The starting design is a 119-residue nanobody against a DUF5615 domain-containing protein from Nocardioidaceae. It is modelled sitting on a helical patch and the neighbouring loops, mainly through CDR2 and CDR3. No binding was measured; all structures and effects described here come from computational prediction.

Target: MRFVLDQDVDAALVTTLVASGHEAWTVAAAGIPDAADDDVSVYAAAKDAVVVTHDIEFSARRRKNPHGRHVQLGCPEPDAVDLVGACIDELASAIEPFSDIFVYVSKDGIKTHLRWT

Starting design: QVQLVESGGGLVQAGGSLRLSCAASGIVSSLSEMGWYRQAPGKERELVAGILLKYDVPYYADSVKGRFTISRDNAKNTVYLQMNSLKPEDTAVYYCAARASGSLYPNYWGQGTQVTVSS

A model of the two together, with the target as the first chain:
């Protein structure tokens, strides 16, 4: 599975995701470090990649206006590697069946929202 | 208002090349993206390639990666699609599309140009 990490996500998460057999890169590595939220979503969808972000406002926009696969991290930025590392396989399994999905990840688990319900 | 005009379609033999052009006019400063979609008979319209205009960052559908190249002329508000190693499966109507800032989907479409790849 492919993951694109927003600027507020610890770049060390790239190594964690790759070690689990996924592809991952940052918006900076993609050449779009200052991209507007909608440009990140459009870019990621075109790459068949999951957006990963801590950004509450960006995530609220995607929850209201779905476009591709979106993961909101409900944790402090320094905790992202440990949080995602603990649930990578469960997270990937939840996302894989859907081309459009919103996922919230916290210490309390994974919550999913689908475009059509 | 933005108008998109495609050109460069036609008939080509398999393994050949074509270059499509799309010129944008009107209020082009509002655009975040330009790109190409295609629709084959009996199929849904699909993304081929796009470019994020502010960043000059291209992206491609997996089916055309390595064979097609999107580029642009900054001075002319024009994007190009260089299509190399063409296959019969690339036969479709090719549409230029543009997405405005704040939108998640293309706001503007060209009329389309036919590309036919014969064996």
């Amino acid at each position: 599975m492919r993951f694109v990490l927003d600027q507020d996500v610890d770049a060390a998460l790239v190594t964690t995701l790759v070690a689990s057999g996924h592809e991952a890169w940052t918006v900076a590595a993609a050449g779009i470090p200052d991209a507007a939220d909608d440009d990140v979503s459009v870019y990621a969808a075109a790459k068949d990649a999951v957006v990963v972000t801590h950004d509450i406002e960006f995530s609220a926009r995607r929850r209201k206006n779905p476009h591709g696969r979106h993961v909101q991290l409900g944790c402090p930025e320094p905790d992202a590697v440990d949080l995602v590392g603990a649930c990578i396989d469960e997270l990937a399994s939840a996302i894989e069946p859907f081309s459009d999905i919103f996922v919230y990840v916290s210490k309390d688990g994974i919550k999913t929202h689908l475009r059509w319900t | 208002q933005v108008q998109l005009v495609e050109s460069g379609g036609g008939l080509v033999q398999a393994g050949g090349s074509l270059r499509l052009s799309c010129a944008a006019s009107g209020i082009v400063s509002s655009l975040s993206e330009m790109g190409w979609y295609r629709q084959a008979p009996g199929k849904e319209r699909e993304l081929v390639a796009g470019i994020l205009l502010k960043y000059d960052v291209p992206y491609y559908a997996d089916s055309v990666k390595g064979r097609f190249t999107i580029s642009r002329d900054n001075a002319k508000n024009t994007v190009y699609l260089q299509m190399n190693s063409l296959k019969p499966e690339d036969t479709a109507v090719y549409y230029c599309a543009a997405r405005a800032s704040g939108s998640l989907y293309p706001n503007y479409w060209g009329q389309g140009t036919q590309v036919t790849v014969s064996s």

Numbering is sequential along each chain, not by an antibody scheme. In CDR2, L52, Y55, V57 and Y59 cover a largely nonpolar surface formed by target G31, I32, A35, Y43 and A46. In CDR3, R99 pairs with target D39 and rests on V42, L104 lies against target D38, R62, N65 and H67, and Y105 also meets that histidine. From the framework, L47 touches target A46 and D62 forms a salt bridge with target R2. This is the initial parent sequence.

The first design, L104F, is predicted to bind much worse and is dropped. The leucine fits among target D38, R62, N65 and H67, whereas the phenylalanine variant cannot be placed reliably. A rigid ring may be too bulky for this site.

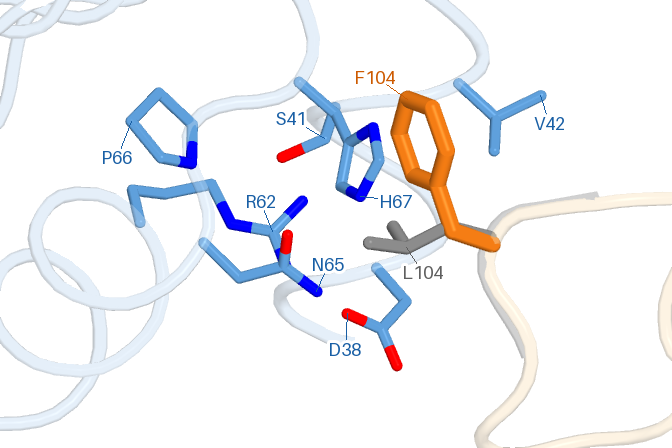
L104F, with the old side chain in gray, the new one in orange and target residues, including D38, R62, N65 and H67, in blue. Throughout, dashed lines are the polar contacts of just the one model drawn; the description keeps to bonds found in a majority of the models.

With Y59I and Y105R together, computed binding goes up, and this design becomes the parent sequence. I59 keeps the tyrosine's contact with target A46 and adds Y43, while R105 loses steady contact with target H67. Better nonpolar packing at 59 is a plausible cause, though the substitutions are not separated.

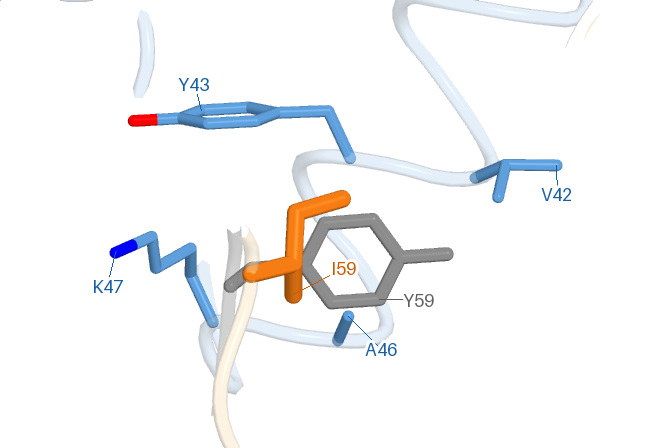
Y59I beside target V42, Y43, A46 and K47.

S32K in CDR1, combined with S103A, is predicted to stabilize the complex, and both are carried forward. S32 only grazes target D39, but the longer, positive lysine forms salt bridges with both D38 and D39. A103 remains marginal, brushing target V42 as well as D38. Binder R99 and the G102 backbone now also bond to target D38, while binder L52 leaves target I32. Charge complementarity probably helps, although neither substitution is tested alone.

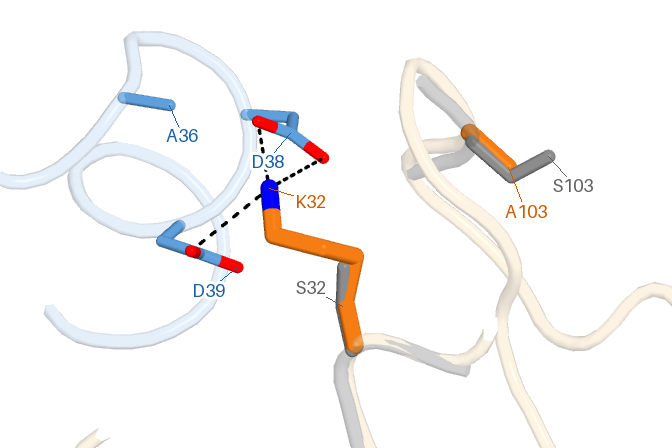
S32K and S103A near target A36, D38 and D39.

Predicted binding is far weaker with L52E, which is set aside. L52 lies against target Y43, and with glutamate no dependable binding mode emerges. A negative charge is presumably costly beside an aromatic ring and near target D39.

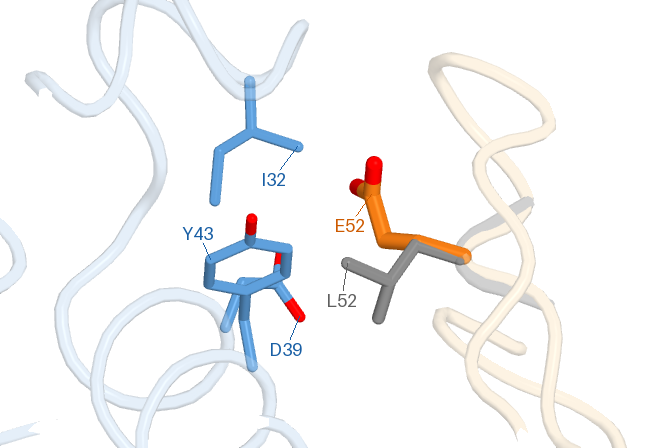
L52E overlaid on the parent pose, with target I32, D39 and Y43.

Pairing E33F with V57I is predicted to destabilize the complex severely, so neither is kept. In the parent sequence, E33 skims target V42 and V57 sits on target G31 and I32; the variant's placement is uncertain. Both substitutions add bulk, but either could be responsible.

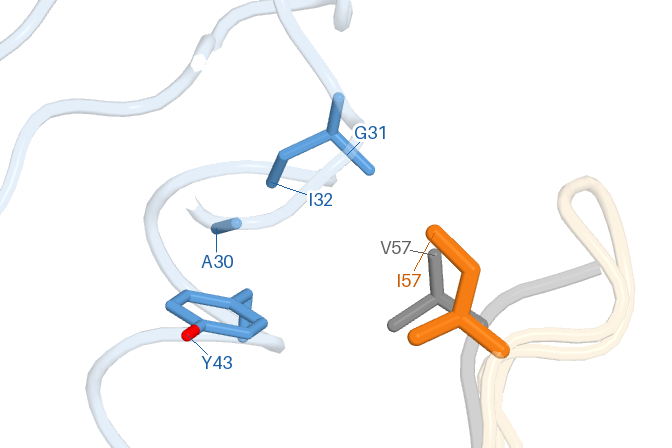
V57I next to target A30, G31, I32 and Y43.

For R99D, computed binding drops sharply, and arginine stays. R99 bridges target D38 and D39 and leans on V42, whereas the aspartate design finds no convincing position. The short acidic side chain would forfeit those salt bridges and probably repel the carboxylates.

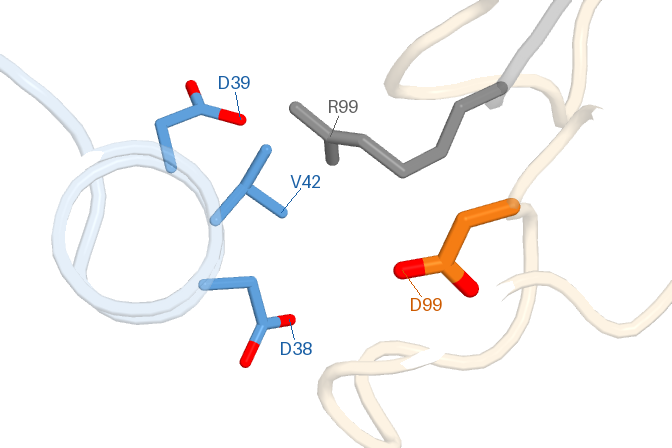
R99D facing target D38, D39 and V42.

The I59L design is predicted to bind better and takes over as the parent sequence. Both isomers contact target Y43 and A46, so the contacts do not explain the gain. Leucine's branching, farther from the backbone, may fit this surface more comfortably.

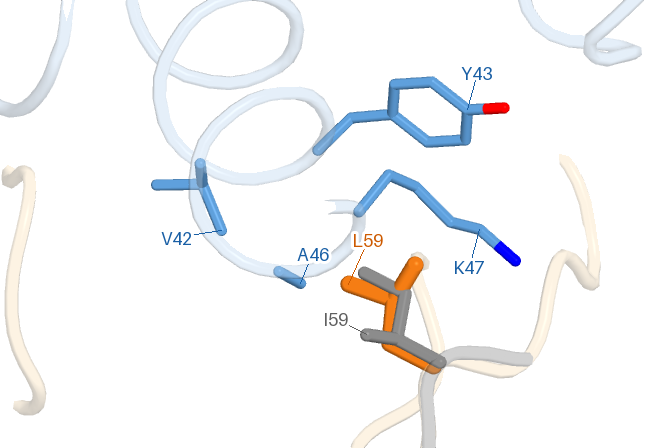
I59L with target V42, Y43, A46 and K47.

Restoring tyrosine with R105Y leaves predicted binding about the same, and R105 is retained. The arginine by now rests against target H67; tyrosine does too, adding a hydrogen bond without evident benefit. This suggests that the earlier gain from Y59I and Y105R came mostly from position 59.

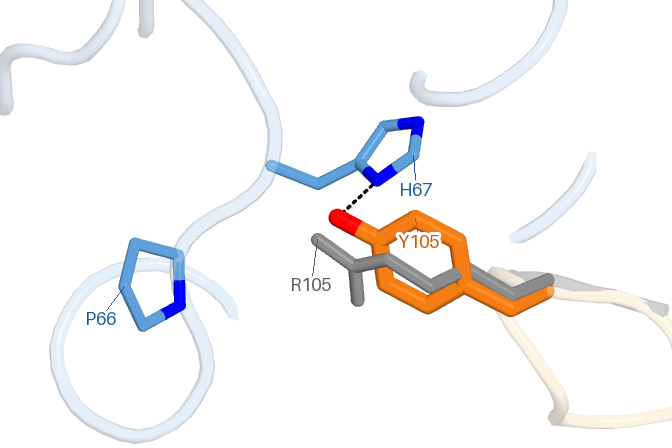
R105Y beside target P66 and H67.

R99K is predicted to bind far worse and is discarded. Although lysine preserves the charge that pairs with target D38 and D39, the model no longer settles on a pose. Charge alone seems insufficient: arginine's reach and broad guanidinium group may be needed to engage both aspartates while covering target V42.

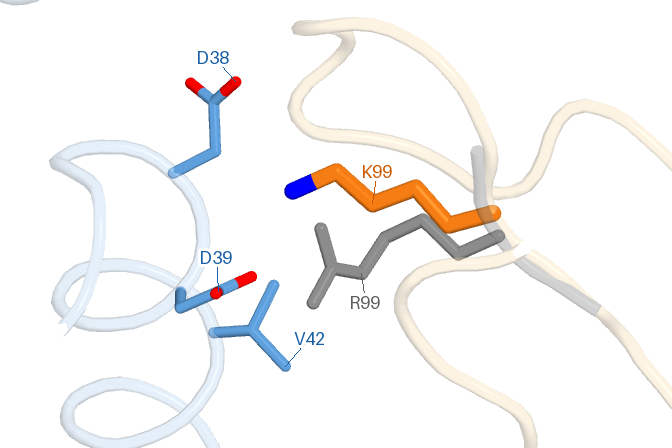
R99K facing target D38, D39 and V42.

Computed binding falls steeply with Y55I, and the parent sequence stands. The tyrosine spreads over target I32, P33 and A35, while the isoleucine design has no well-defined placement. A compact, branched side chain probably cannot cover this loop as a flat ring does.

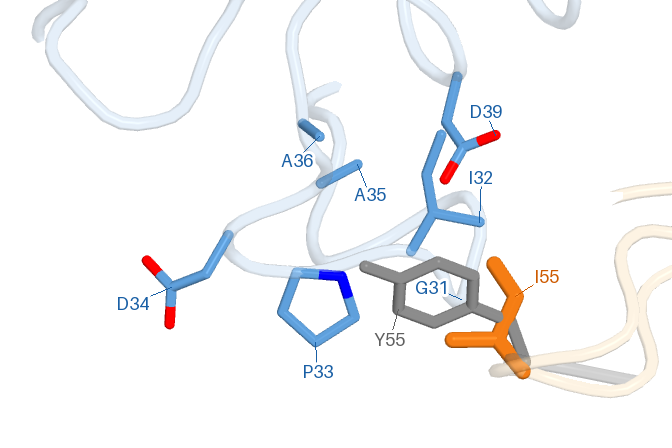
Y55I overlaid on the parent pose, along the target loop from G31 to A36 and near D39.

Y55F with L59V gives much weaker predicted binding and is not adopted. F55 keeps the tyrosine's contacts, and V59 adds target K47 to Y43 and A46. However, binder K32, R99 and G102 all lose their bonds to target D38, while binder K32 and L52 pack against target D39. Either substitution may shift the binder enough to disturb this polar network.

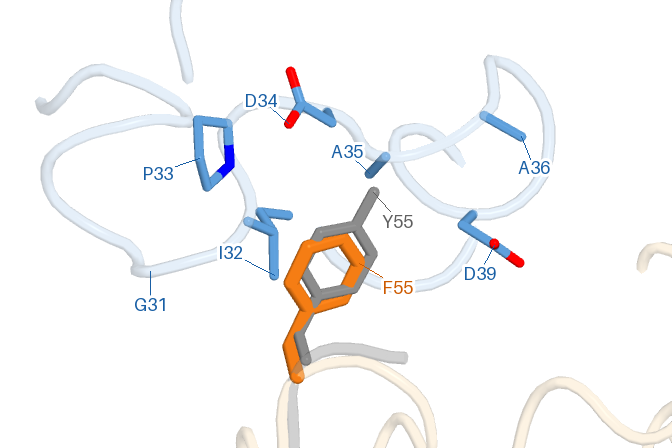
Y55F with target I32, P33, A35 and D39.

S101N makes no appreciable difference to computed binding, so serine remains. Either small polar residue only brushes target D38, consistent with a peripheral position. Binder L104 picks up contact with target N65, to no apparent effect.

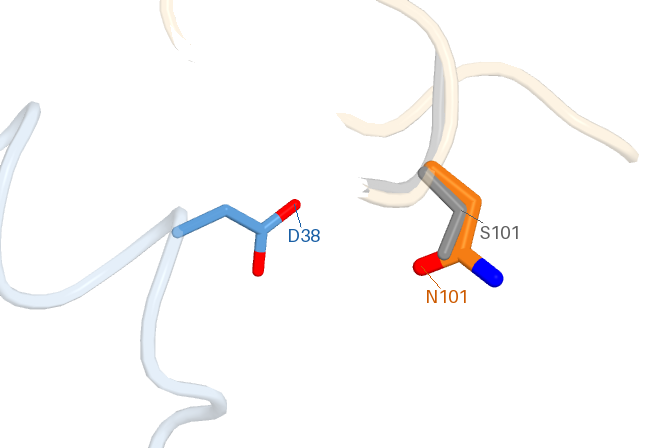
S101N near target D38.

Predicted binding is also essentially unchanged by R105H, which is not carried forward. Histidine makes lighter contact with target H67 than arginine does. With tyrosine, arginine and histidine all comparable, position 105 appears to contribute little.

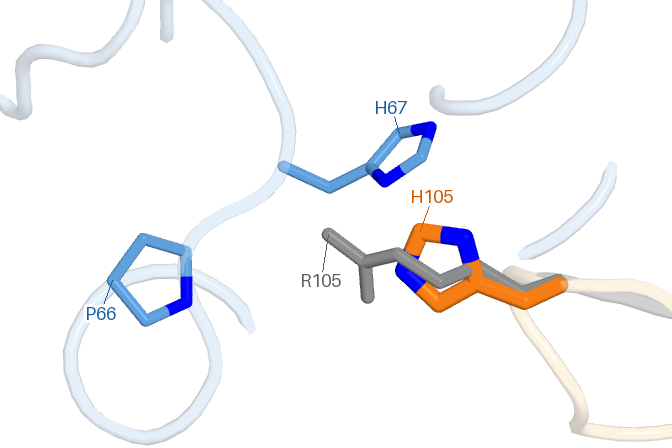
R105H beside target P66 and H67.

Together, L59K and A103R are predicted to destabilize the complex greatly, and both are dropped. K59 keeps target A46 but loses Y43, and R103 merely grazes target D38. Binder K32 and R99 lose their salt bridges to that aspartate, and binder L52 moves from target Y43 to D39. New bonds from binder K54 and Y55 to target D34 evidently do not compensate. Lysine may suit the nonpolar patch poorly, or arginine may crowd the existing charge pairs.

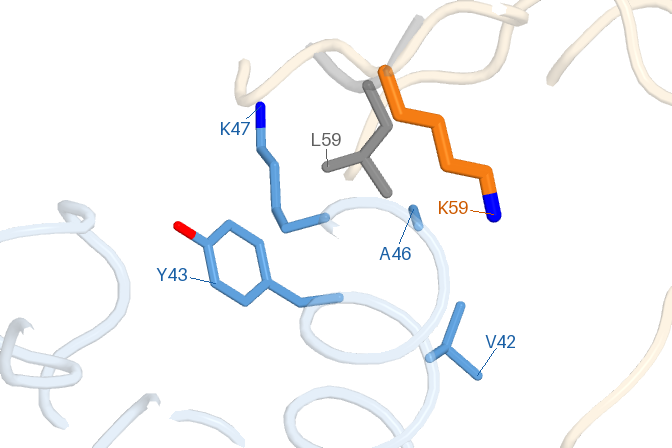
L59K with target V42, Y43, A46 and K47.

The design carrying L52Y and G102N is predicted to bind much worse and is set aside. The parent's L52 meets target Y43 and its G102 backbone hydrogen-bonds to target D38, but the variant cannot be positioned with confidence. Either enlarged residue could obstruct a close approach.

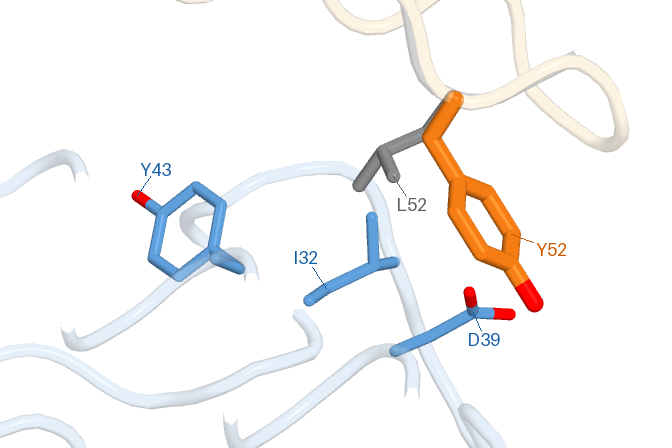
L52Y overlaid on the parent pose, with target I32, D39 and Y43.

With Y55W, predicted binding is stronger, and this design becomes the parent sequence. Tryptophan keeps target I32 and A35, gives up P33 and reaches G31 and D39. Its larger ring system plausibly covers more of the surface between loop and helix, in keeping with the loss seen for isoleucine.

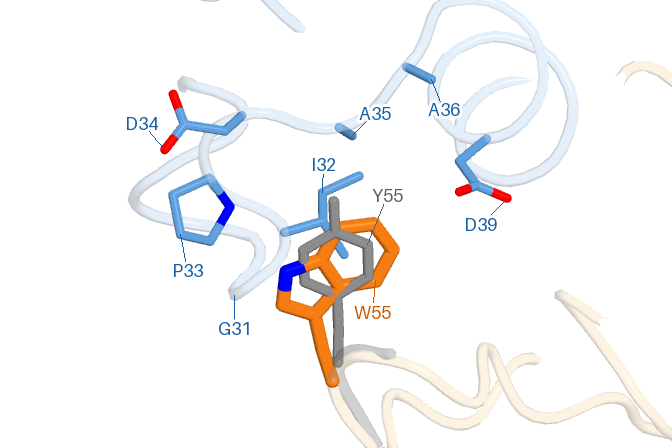
Y55W with target G31, I32, P33, A35 and D39.

Computed binding goes down with L104T, so leucine is kept. Threonine holds target D38 and H67 and adds V42, but no longer reaches R62 or N65. It appears too short and polar for a site where phenylalanine seems too large.

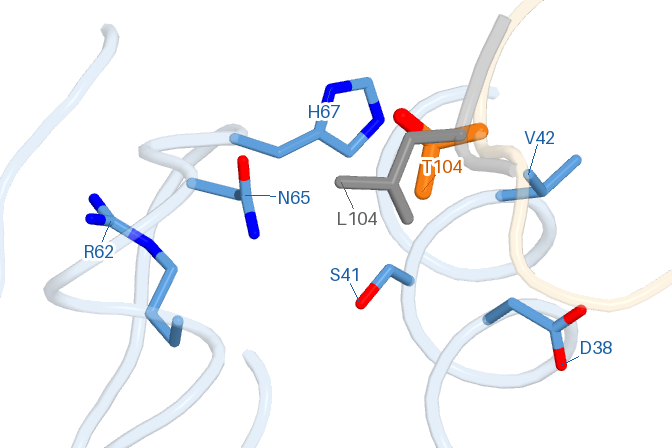
L104T among target D38, V42, R62, N65 and H67.

G102T combined with L104H makes predicted binding far weaker, and the parent sequence is unchanged. No reliable arrangement replaces the G102 backbone bond to target D38 or the packing of L104. Threonine may restrict the loop, or histidine may fit as poorly as phenylalanine; the effects cannot be separated.

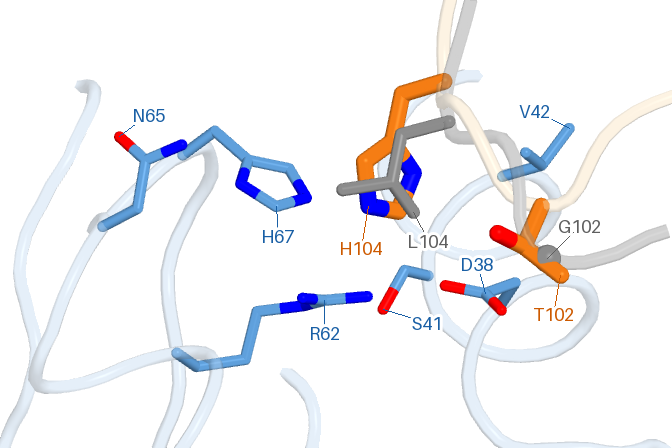
G102T and L104H near target D38, V42, R62, N65 and H67.

The best design overall carries S32K, Y55W, Y59L, S103A and Y105R. It is predicted to bind far better than the starting design, with a confidently modelled interface.

Final design: QVQLVESGGGLVQAGGSLRLSCAASGIVSSLKEMGWYRQAPGKERELVAGILLKWDVPLYADSVKGRFTISRDNAKNTVYLQMNSLKPEDTAVYYCAARASGALRPNYWGQGTQVTVSS

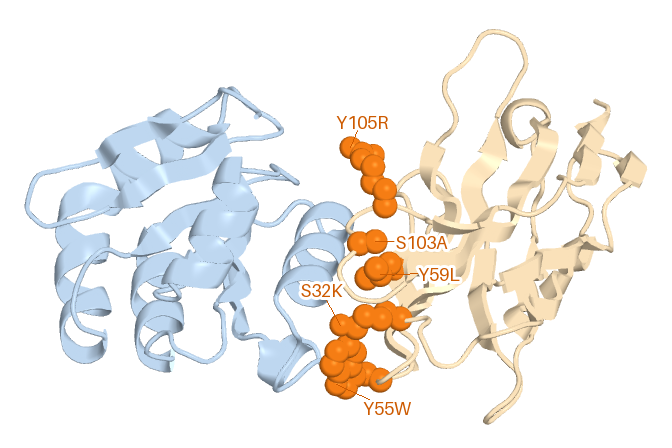
The final complex, with the target in pale blue, the binder in pale orange and side chains that differ from the start as orange spheres.

The predictions favor a binder that surrounds target D38 and D39 with positive charge and hydrogen-bond donors: arginine specifically at 99, lysine at 32 and the backbone of G102. Beside this, they favor nonpolar coverage, with tryptophan at 55 and valine at 57 over target G31 and I32, leucine at 52 against target Y43, and leucine at 59 across target Y43 and A46. The site bounded by target R62, N65 and H67 prefers leucine at 104 to a ring or a short polar residue. Binder positions 101 and 105 tolerate the alternatives tried.

The predictions disfavor acidic residues at binder 52 or 99, lysine at 99, isoleucine at 55, and changes that loosen the network around target D38. Larger residues at 33, 52, 57 and 102, and positive charge at 59 or 103, also warrant caution, although these appear only in paired substitutions.